Target: primosomal replication protein N from Betaproteobacteria.

Target sequence: MLTGKLLELAALRYTPAGIPALNFRIVHHSQQVEAGSPRLVECEMPALALGQTALLLAGAKPGDALRLTGFLAAKSLKSRTPVLHVNEIEFLEGIDHGI

Starting antibody Fv, numbered sequentially along each chain: VH: QVQLVQSGAEVKKPGSSVKVSCKASGGTSRFAFYGWVRQAPGQGLEWVGSVLQVYGETNYARKFQGRVTITADKSSNIAYMELTSLRFEDTAVYYCARSRLKVRPGEYPTLIIYFTVWGQGTTVTVSS VL: QSALTQPPSASGSPGQSVTISCTGTYNDVGGFDYASWYQQHAGKVPKLMIFEDSKRPSGVPDRFSGSKSGNTASLTVSGLQAEDEADYYCSSYDNNNKIMVFGGGTKLTVL

Predicted complex (target, then binder):
Amino acid sequence: MLTGKLLELAALRYTPAGIPALNFRIVHHSQQVEAGSPRLVECEMPALALGQTALLLAGAKPGDALRLTGFLAAKSLKSRTPVLHVNEIEFLEGIDHGI
Amino acid sequence: QVQLVQSGAEVKKPGSSVKVSCKASGGTSRFAFYGWVRQAPGQGLEWVGSVLQVYGETNYARKFQGRVTITADKSSNIAYMELTSLRFEDTAVYYCARSRLKVRPGEYPTLIIYFTVWGQGTTVTVSS
Amino acid sequence: QSALTQPPSASGSPGQSVTISCTGTYNDVGGFDYASWYQQHAGKVPKLMIFEDSKRPSGVPDRFSGSKSGNTASLTVSGLQAEDEADYYCSSYDNNNKIMVFGGGTKLTVL
Repeated sequence: MLTGKLLELAALRYTPAGIPALNFRIVHHSQQVEAGSPRLVECEMPALALGQTALLLAGAKPGDALRLTGFLAAKSLKSRTPVLHVNEIEFLEGIDHGI
Repeated sequence: QVQLVQSGAEVKKPGSSVKVSCKASGGTSRFAFYGWVRQAPGQGLEWVGSVLQVYGETNYARKFQGRVTITADKSSNIAYMELTSLRFEDTAVYYCARSRLKVRPGEYPTLIIYFTVWGQGTTVTVSS
Repeated sequence: QSALTQPPSASGSPGQSVTISCTGTYNDVGGFDYASWYQQHAGKVPKLMIFEDSKRPSGVPDRFSGSKSGNTASLTVSGLQAEDEADYYCSSYDNNNKIMVFGGGTKLTVL
């Protein structure tokens, strides 16, 4: 599970099987405790949405807040760059307490 | 926190129309899902319809199809429900409610909708 | 046609546990998806008590618990208190028809 803000959103495309696909990037910021010490965390993650989720996400814009759940896979057989394959998307609001 | 404030009570004659507003404030998202739920005196909660703000996509309960129009104004964060050809049985409290949009992708994509925020309700009384 | 069936009433004495059932009747393998429960005191607006079958919003006491097995969702109120007397509605979003479905409601009486 990864929370962050939409950084980049590619154009909607379709796989050879006709499935909608959307590549995007998310930027994550948090404060974590590591070995008893606080740490500020920032990272970027390339991600992929397929199907109806891709169609819905196509209306998003940079800065939109998201919570993503999915799995990591290599970008290609030749590239080990991880891509987050999204199983679940939640579109977050600016103030979100209790849920 | 998101808060929903609805327009005031209305007294209407049969055959007329009513338009209820619902203004969202605090932490709003472009992917807000607004629902309209009514409750007649002494009765349970009844679904009227919805709008997904970002796309303006609406879906109405079959009972209200042709008589209801639900809209959302992205720039003002106000959702509206208009019900026409009012009947005595339309007398009820009308609630707007708001959900974040959550999607579980798969072979059969599933929207997960639950209303975390409710407006205070708008009493609509239809009487001659 | 989607429907959620609840008993019209339930009761218990203070300190007891009460379980309210909610059974889906629409033609889906596995029944309805992701139950929610709303509490409504007389004259008040509904309040979300349980979402996604068993999750509790912040501020909802842990004596409120939810579960779902097959086509039936359950709300359990343990350690029953006088203020728990209210109407309880189950709900689920019907993705096939793109409508929210509410159960008929259960009036919980604390004896």

All structures and binding outcomes here are computed predictions rather than measurements.

## Candidate 1: VH S29N

VH S29N is predicted to make binding much stronger. In CDR-H1, serine hydrogen-bonds to the target's L92 backbone and rests against E93. Asparagine instead bonds to the F91 backbone and to E93, while packing against L92 and E93. Its longer amide, both donor and acceptor, probably bridges this strand-to-loop junction better. VH R100 also gains a salt bridge to target E93. This becomes the current lead.

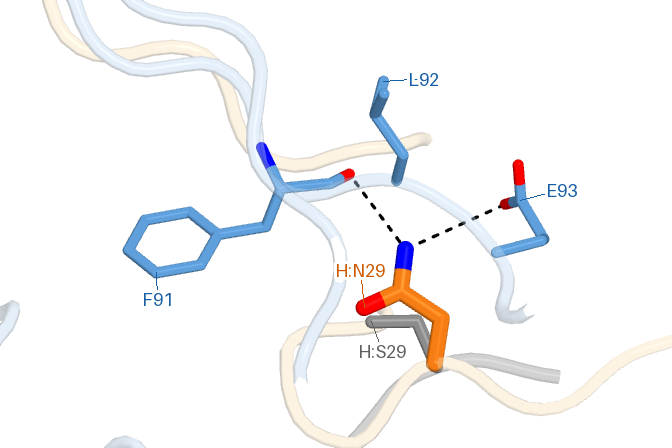
VH S29N beside target F91, L92 and E93, with the old side chain gray, the new one orange and the target blue. Here and below, any dashes link polar atoms that lie close in one sampled model; only those that persist from model to model count as bonds in the text.

## Candidate 2: VH N29L/Y55F

Against the target, VH N29L/Y55F makes for a far worse predicted binder. No reliable pose emerges. Leucine lacks the amide of VH N29, and phenylalanine lacks the hydroxyl with which VH Y55, in CDR-H2, bonds to the target backbone at L55, L56 and G59. Either loss could be responsible.

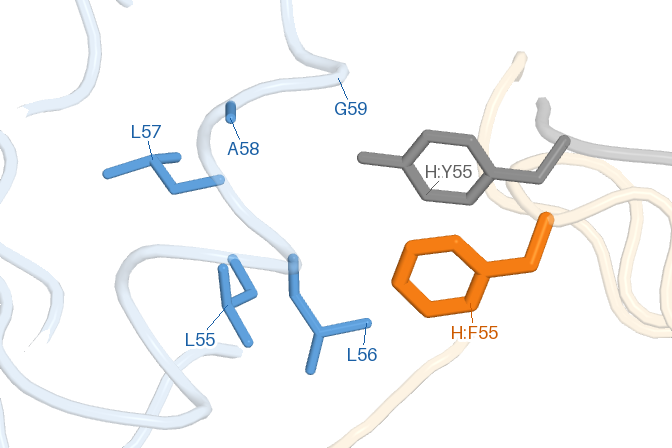
VH Y55F with target residues L55 through G59.

## Candidate 3: VH Y55Q/V103H

There is reason to expect that VH Y55Q/V103H makes binding much weaker. Glutamine only grazes target L56, giving up tyrosine's hold on the helix. In CDR-H3, histidine keeps valine's contact with target L56 and backbone bond to I89, and also reaches Q52 and T53. The lost tyrosine looks the likelier cause, though neither edit is tested alone.

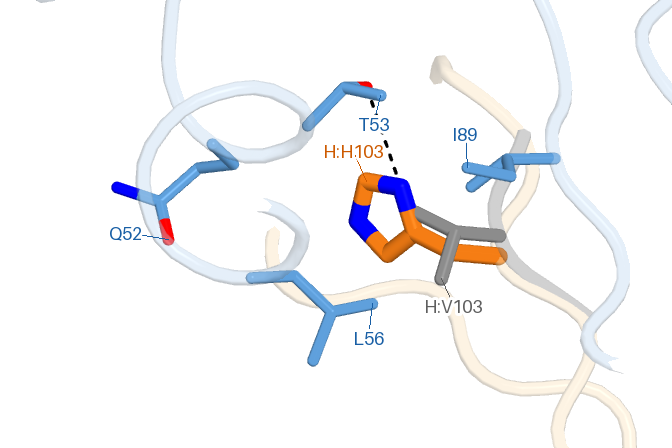
VH V103H with target Q52, T53, L56 and I89.

## Candidate 4: VH K102N

In predicted binding, VH K102N is a large step backward from the current lead. This CDR-H3 lysine lies against target E88 and E90 and forms a salt bridge with E88. Short, neutral asparagine touches only E90, and VH R100 loses its salt bridge to target E93. This acidic strand appears to need a positive partner.

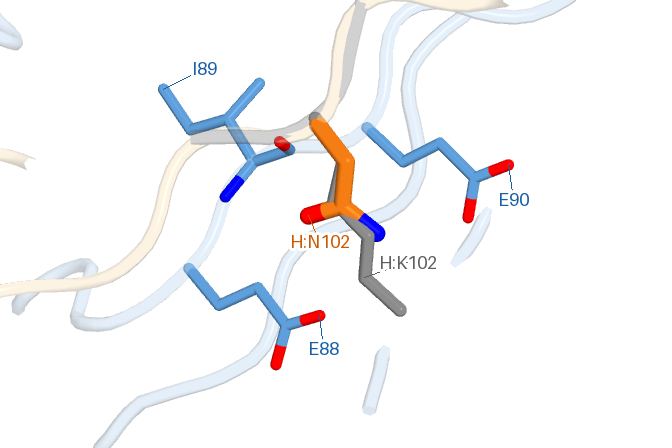
VH K102N with target E88, I89 and E90.

## Candidate 5: VH K102H

Computed for VH K102H: much weaker binding. Histidine still touches target E88 and E90, but a hydrogen bond to E88 replaces the salt bridge. Since histidine is mostly uncharged at neutral pH, the likely lesson is that contact cannot substitute for lysine's charge.

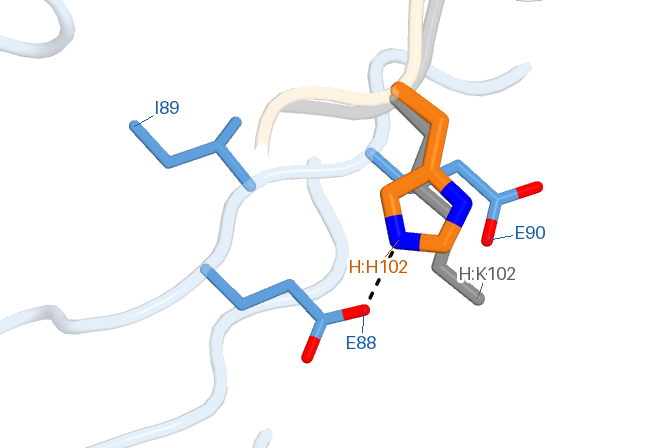
VH K102H with target E88, I89 and E90.

## Candidate 6: VH F31Q

VH F31Q is predicted to weaken binding sharply. The CDR-H1 phenylalanine nestles among target L56, G59, A60 and F91, a nonpolar patch between helix and strand. With glutamine, the complex cannot be placed with confidence. A polar amide probably suits this greasy surface poorly.

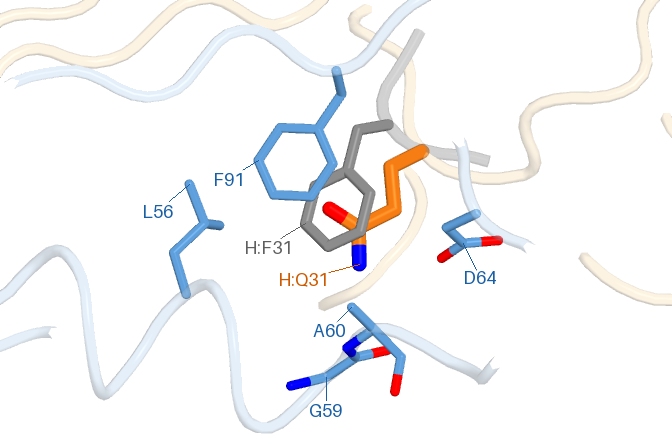
VH F31Q with target L56, G59, A60, D64 and F91.

## Candidate 7: VH Y114D

VH Y114D makes for a worse predicted binder. The CDR-H3 tyrosine just brushes target E90, and aspartate makes no lasting contact. Negative charge near that glutamate may be unwelcome, or the ring may support its own loop. CDR-H1 contacts also shift, so the cause is uncertain.

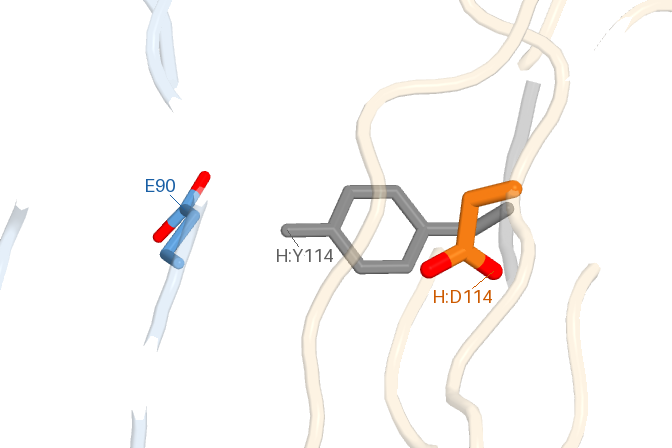
VH Y114D near target E90.

## Candidate 8: VH N29K

Expect VH N29K to make binding much weaker. No dependable pose is found. Lysine might seem a match for target E93, but it is long and cannot accept hydrogen bonds, so it probably cannot reproduce asparagine's close fit along target F91 to E93.

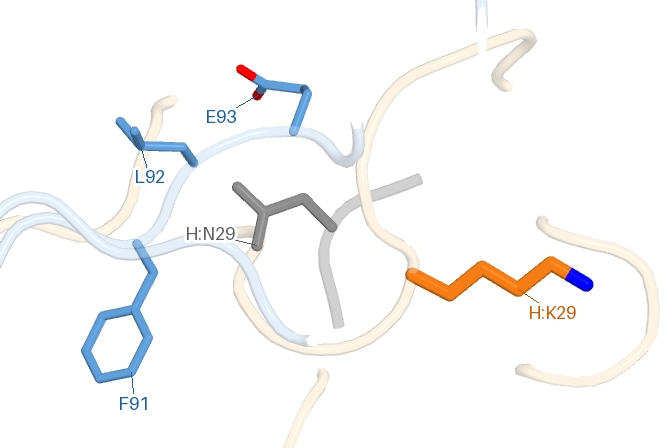
VH N29K, laid onto the earlier design's pose, with target F91, L92 and E93.

## Candidate 9: VH N29M/Y55P

For predicted binding, VH N29M/Y55P falls far behind the current lead. The pose is again unresolved. Methionine removes the amide that bonds to target F91 and E93, while proline removes the tyrosine lying on the target helix and may distort CDR-H2. Their effects cannot be separated.

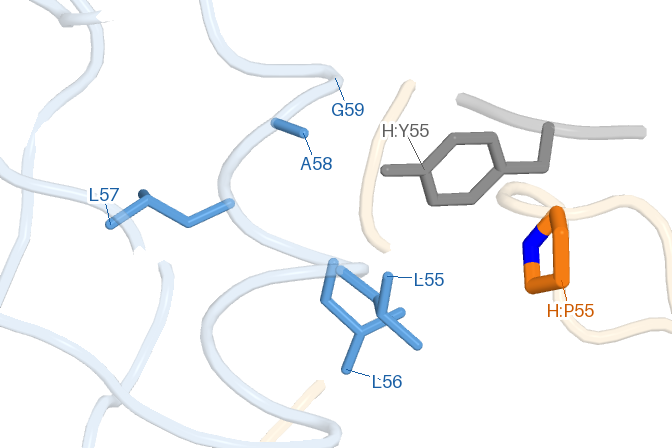
VH Y55P with target residues L55 through G59.

## Candidate 10: VH F31M

Computed for VH F31M: weaker binding. Methionine keeps the contact with target F91 but loses L56, G59 and A60. Its nonpolar character may explain why it fares less badly than glutamine, yet a slim, flexible chain covers less than the ring does.

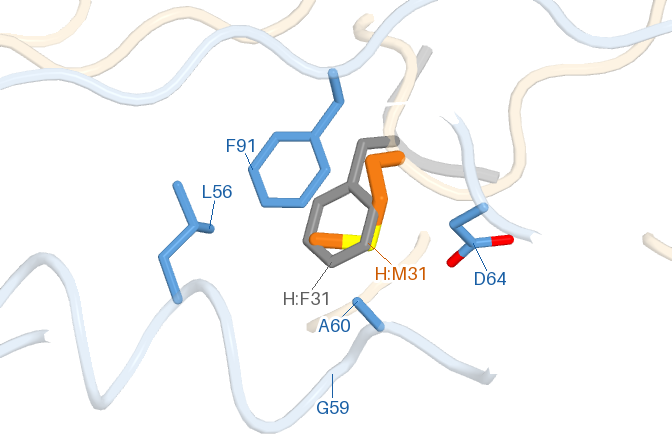
VH F31M with target L56, G59, A60, D64 and F91.

## Candidate 11: VH P109L

VH P109L is predicted to make binding stronger. This CDR-H3 proline reaches only target Q52, whereas leucine extends along the helix to T53 and L56 as well. VH V103 also settles against target I89. Broader nonpolar coverage plausibly explains the gain, and this becomes the current lead, carrying VH S29N/P109L.

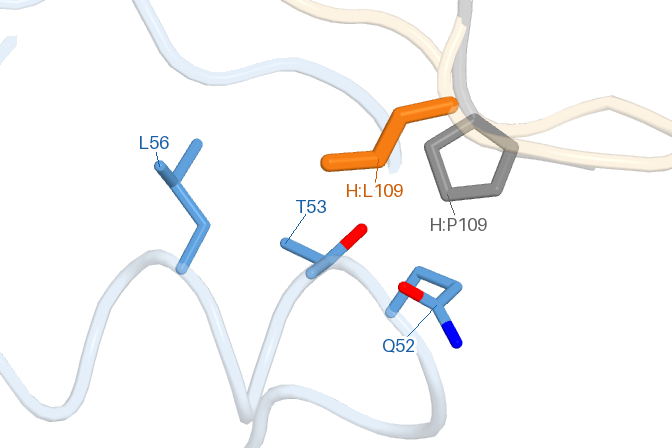
VH P109L with target Q52, T53 and L56.

## Candidate 12: VH F33I

Against the target, VH F33I makes for an essentially unchanged predicted binder. Neither side chain at this CDR-H1 position engages the target consistently, which may be why the swap is tolerated. The edit is not kept.

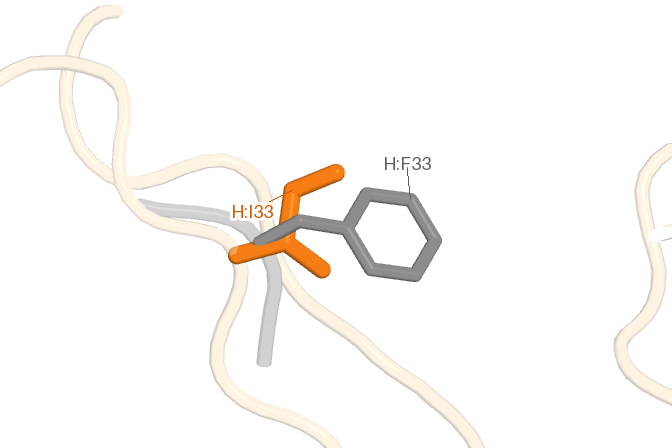
VH F33I, with no target residue close enough to draw.

## Candidate 13: VH Y55F/L109P

There is reason to expect that VH Y55F/L109P makes binding much weaker. Phenylalanine still lies against target L56 and G59 but cannot hydrogen-bond to the helix backbone. Proline retreats to target Q52 alone, and VH Y114 loses a hydrogen bond to target E90. The reversion undoes the gain of candidate 11, but this drop is larger, suggesting that the tyrosine hydroxyl matters too.

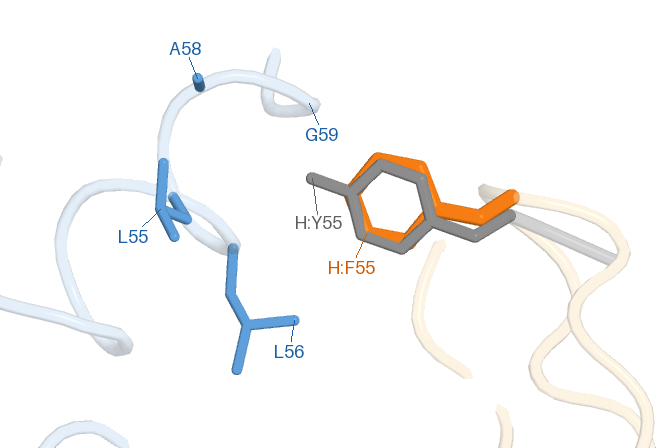
VH Y55F with target L55, L56, A58 and G59.

## Candidate 14: VH R30F

In modelled binding, VH R30F is a step backward from the current lead. The CDR-H1 arginine forms a salt bridge with target D64, bonds to the G59 backbone and lies against K61, despite their like charges. Phenylalanine holds none of these contacts. Arginine's polar interactions apparently outweigh any repulsion.

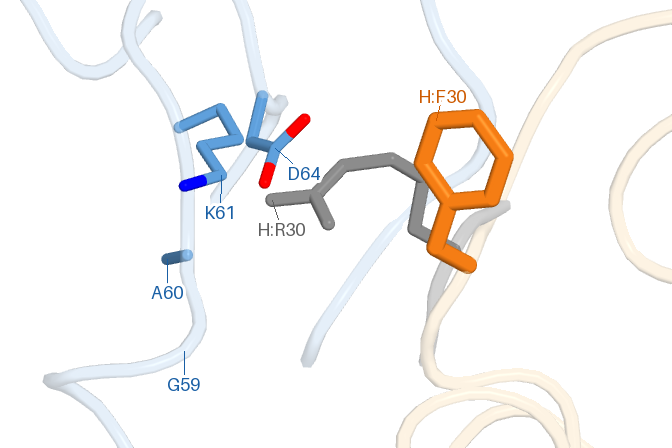
VH R30F with target G59, A60, K61 and D64.

## Candidate 15: VH P105A/L111Y

Computed for VH P105A/L111Y: tighter binding. Both edits sit in CDR-H3. Alanine keeps proline's contact with target N87 and adds a backbone-to-backbone hydrogen bond there, plausibly because it has the amide hydrogen that proline lacks. Tyrosine skims target L56, where leucine had no regular contact, and VH V54 now meets target G59. Neither edit can take the credit alone, and both join the current lead.

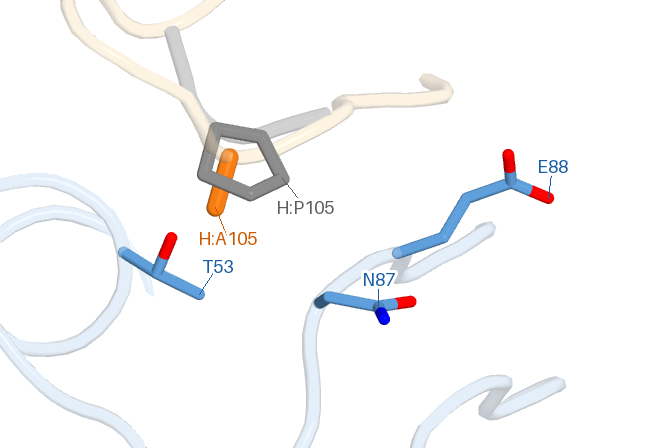
VH P105A with target T53, N87 and E88.

## Candidate 16: VL S58A

VL S58A is predicted to make binding about the same. This CDR-L2 position has no persistent target contact as serine or alanine, so removing the hydroxyl probably costs nothing at the interface. The current lead stays.

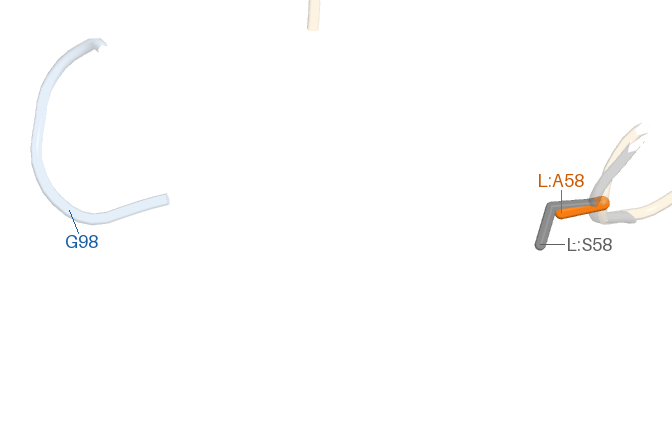
VL S58A near target G98.

## Candidate 17: VH F31I

VH F31I makes for a worse predicted binder. Isoleucine retains target A60 and F91 but misses L56 and G59, and VH V54 loses its contact with target G59. Like methionine, it seems too small to span the patch that phenylalanine covers.

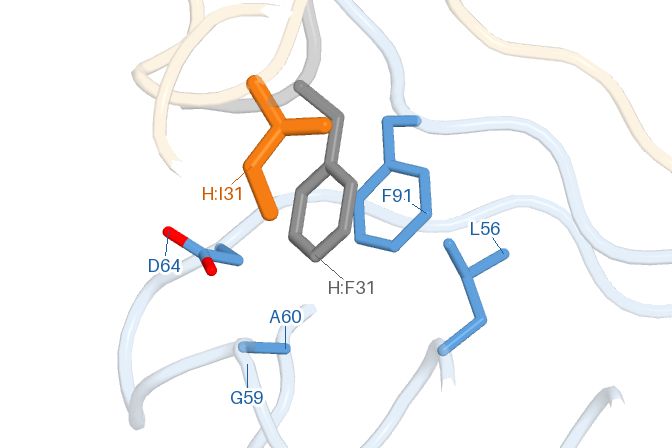
VH F31I with target L56, G59, A60, D64 and F91.

## What the target wants

The best design is candidate 15, carrying VH S29N/P105A/P109L/L111Y. It has a confidently modelled interface and is predicted to bind far better than the starting antibody.

Its sequence: VH: QVQLVQSGAEVKKPGSSVKVSCKASGGTNRFAFYGWVRQAPGQGLEWVGSVLQVYGETNYARKFQGRVTITADKSSNIAYMELTSLRFEDTAVYYCARSRLKVRAGEYLTYIIYFTVWGQGTTVTVSS VL: QSALTQPPSASGSPGQSVTISCTGTYNDVGGFDYASWYQQHAGKVPKLMIFEDSKRPSGVPDRFSGSKSGNTASLTVSGLQAEDEADYYCSSYDNNNKIMVFGGGTKLTVL

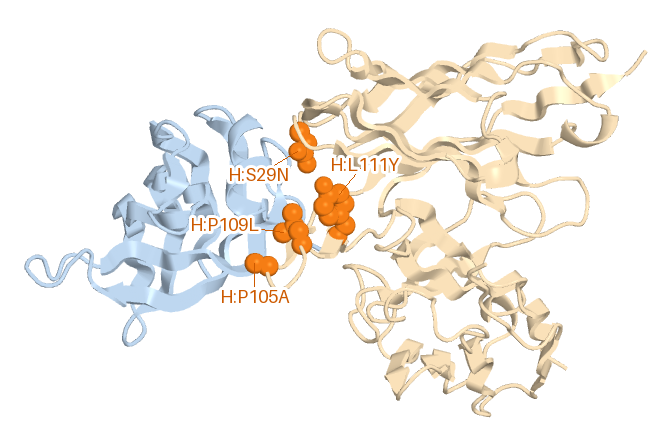
The whole final complex, with the target pale blue, the binder pale orange and the side chains that differ from the start as orange spheres.

On and beside the target's helix, the predictions favor broad nonpolar coverage: an aromatic ring at VH 31 over target L56, G59, A60 and F91, and leucine at VH 109 along target Q52, T53 and L56. Tyrosine appears best at VH 55, where it combines packing with backbone hydrogen bonds, although it is only replaced alongside other edits.

Along the target's N87 to F91 strand, they favor backbone pairing through VH L101, V103 and A105, with positive side chains facing the glutamates. VH K102 pairs with target E88 and is costly to replace. VH R104, R100 and R98 add salt bridges to target E88, E90 and E93, but are not varied. In CDR-H1, the preferences are a compact amide at VH 29 for target F91 to E93 and arginine at VH 30 for target D64.

The predictions argue against neutralizing VH K102 or R30, making VH F31 smaller or polar, putting lysine at VH 29, and placing aspartate at VH 114. The swaps tried at VH 33 and VL 58, both without steady target contact, make little predicted difference.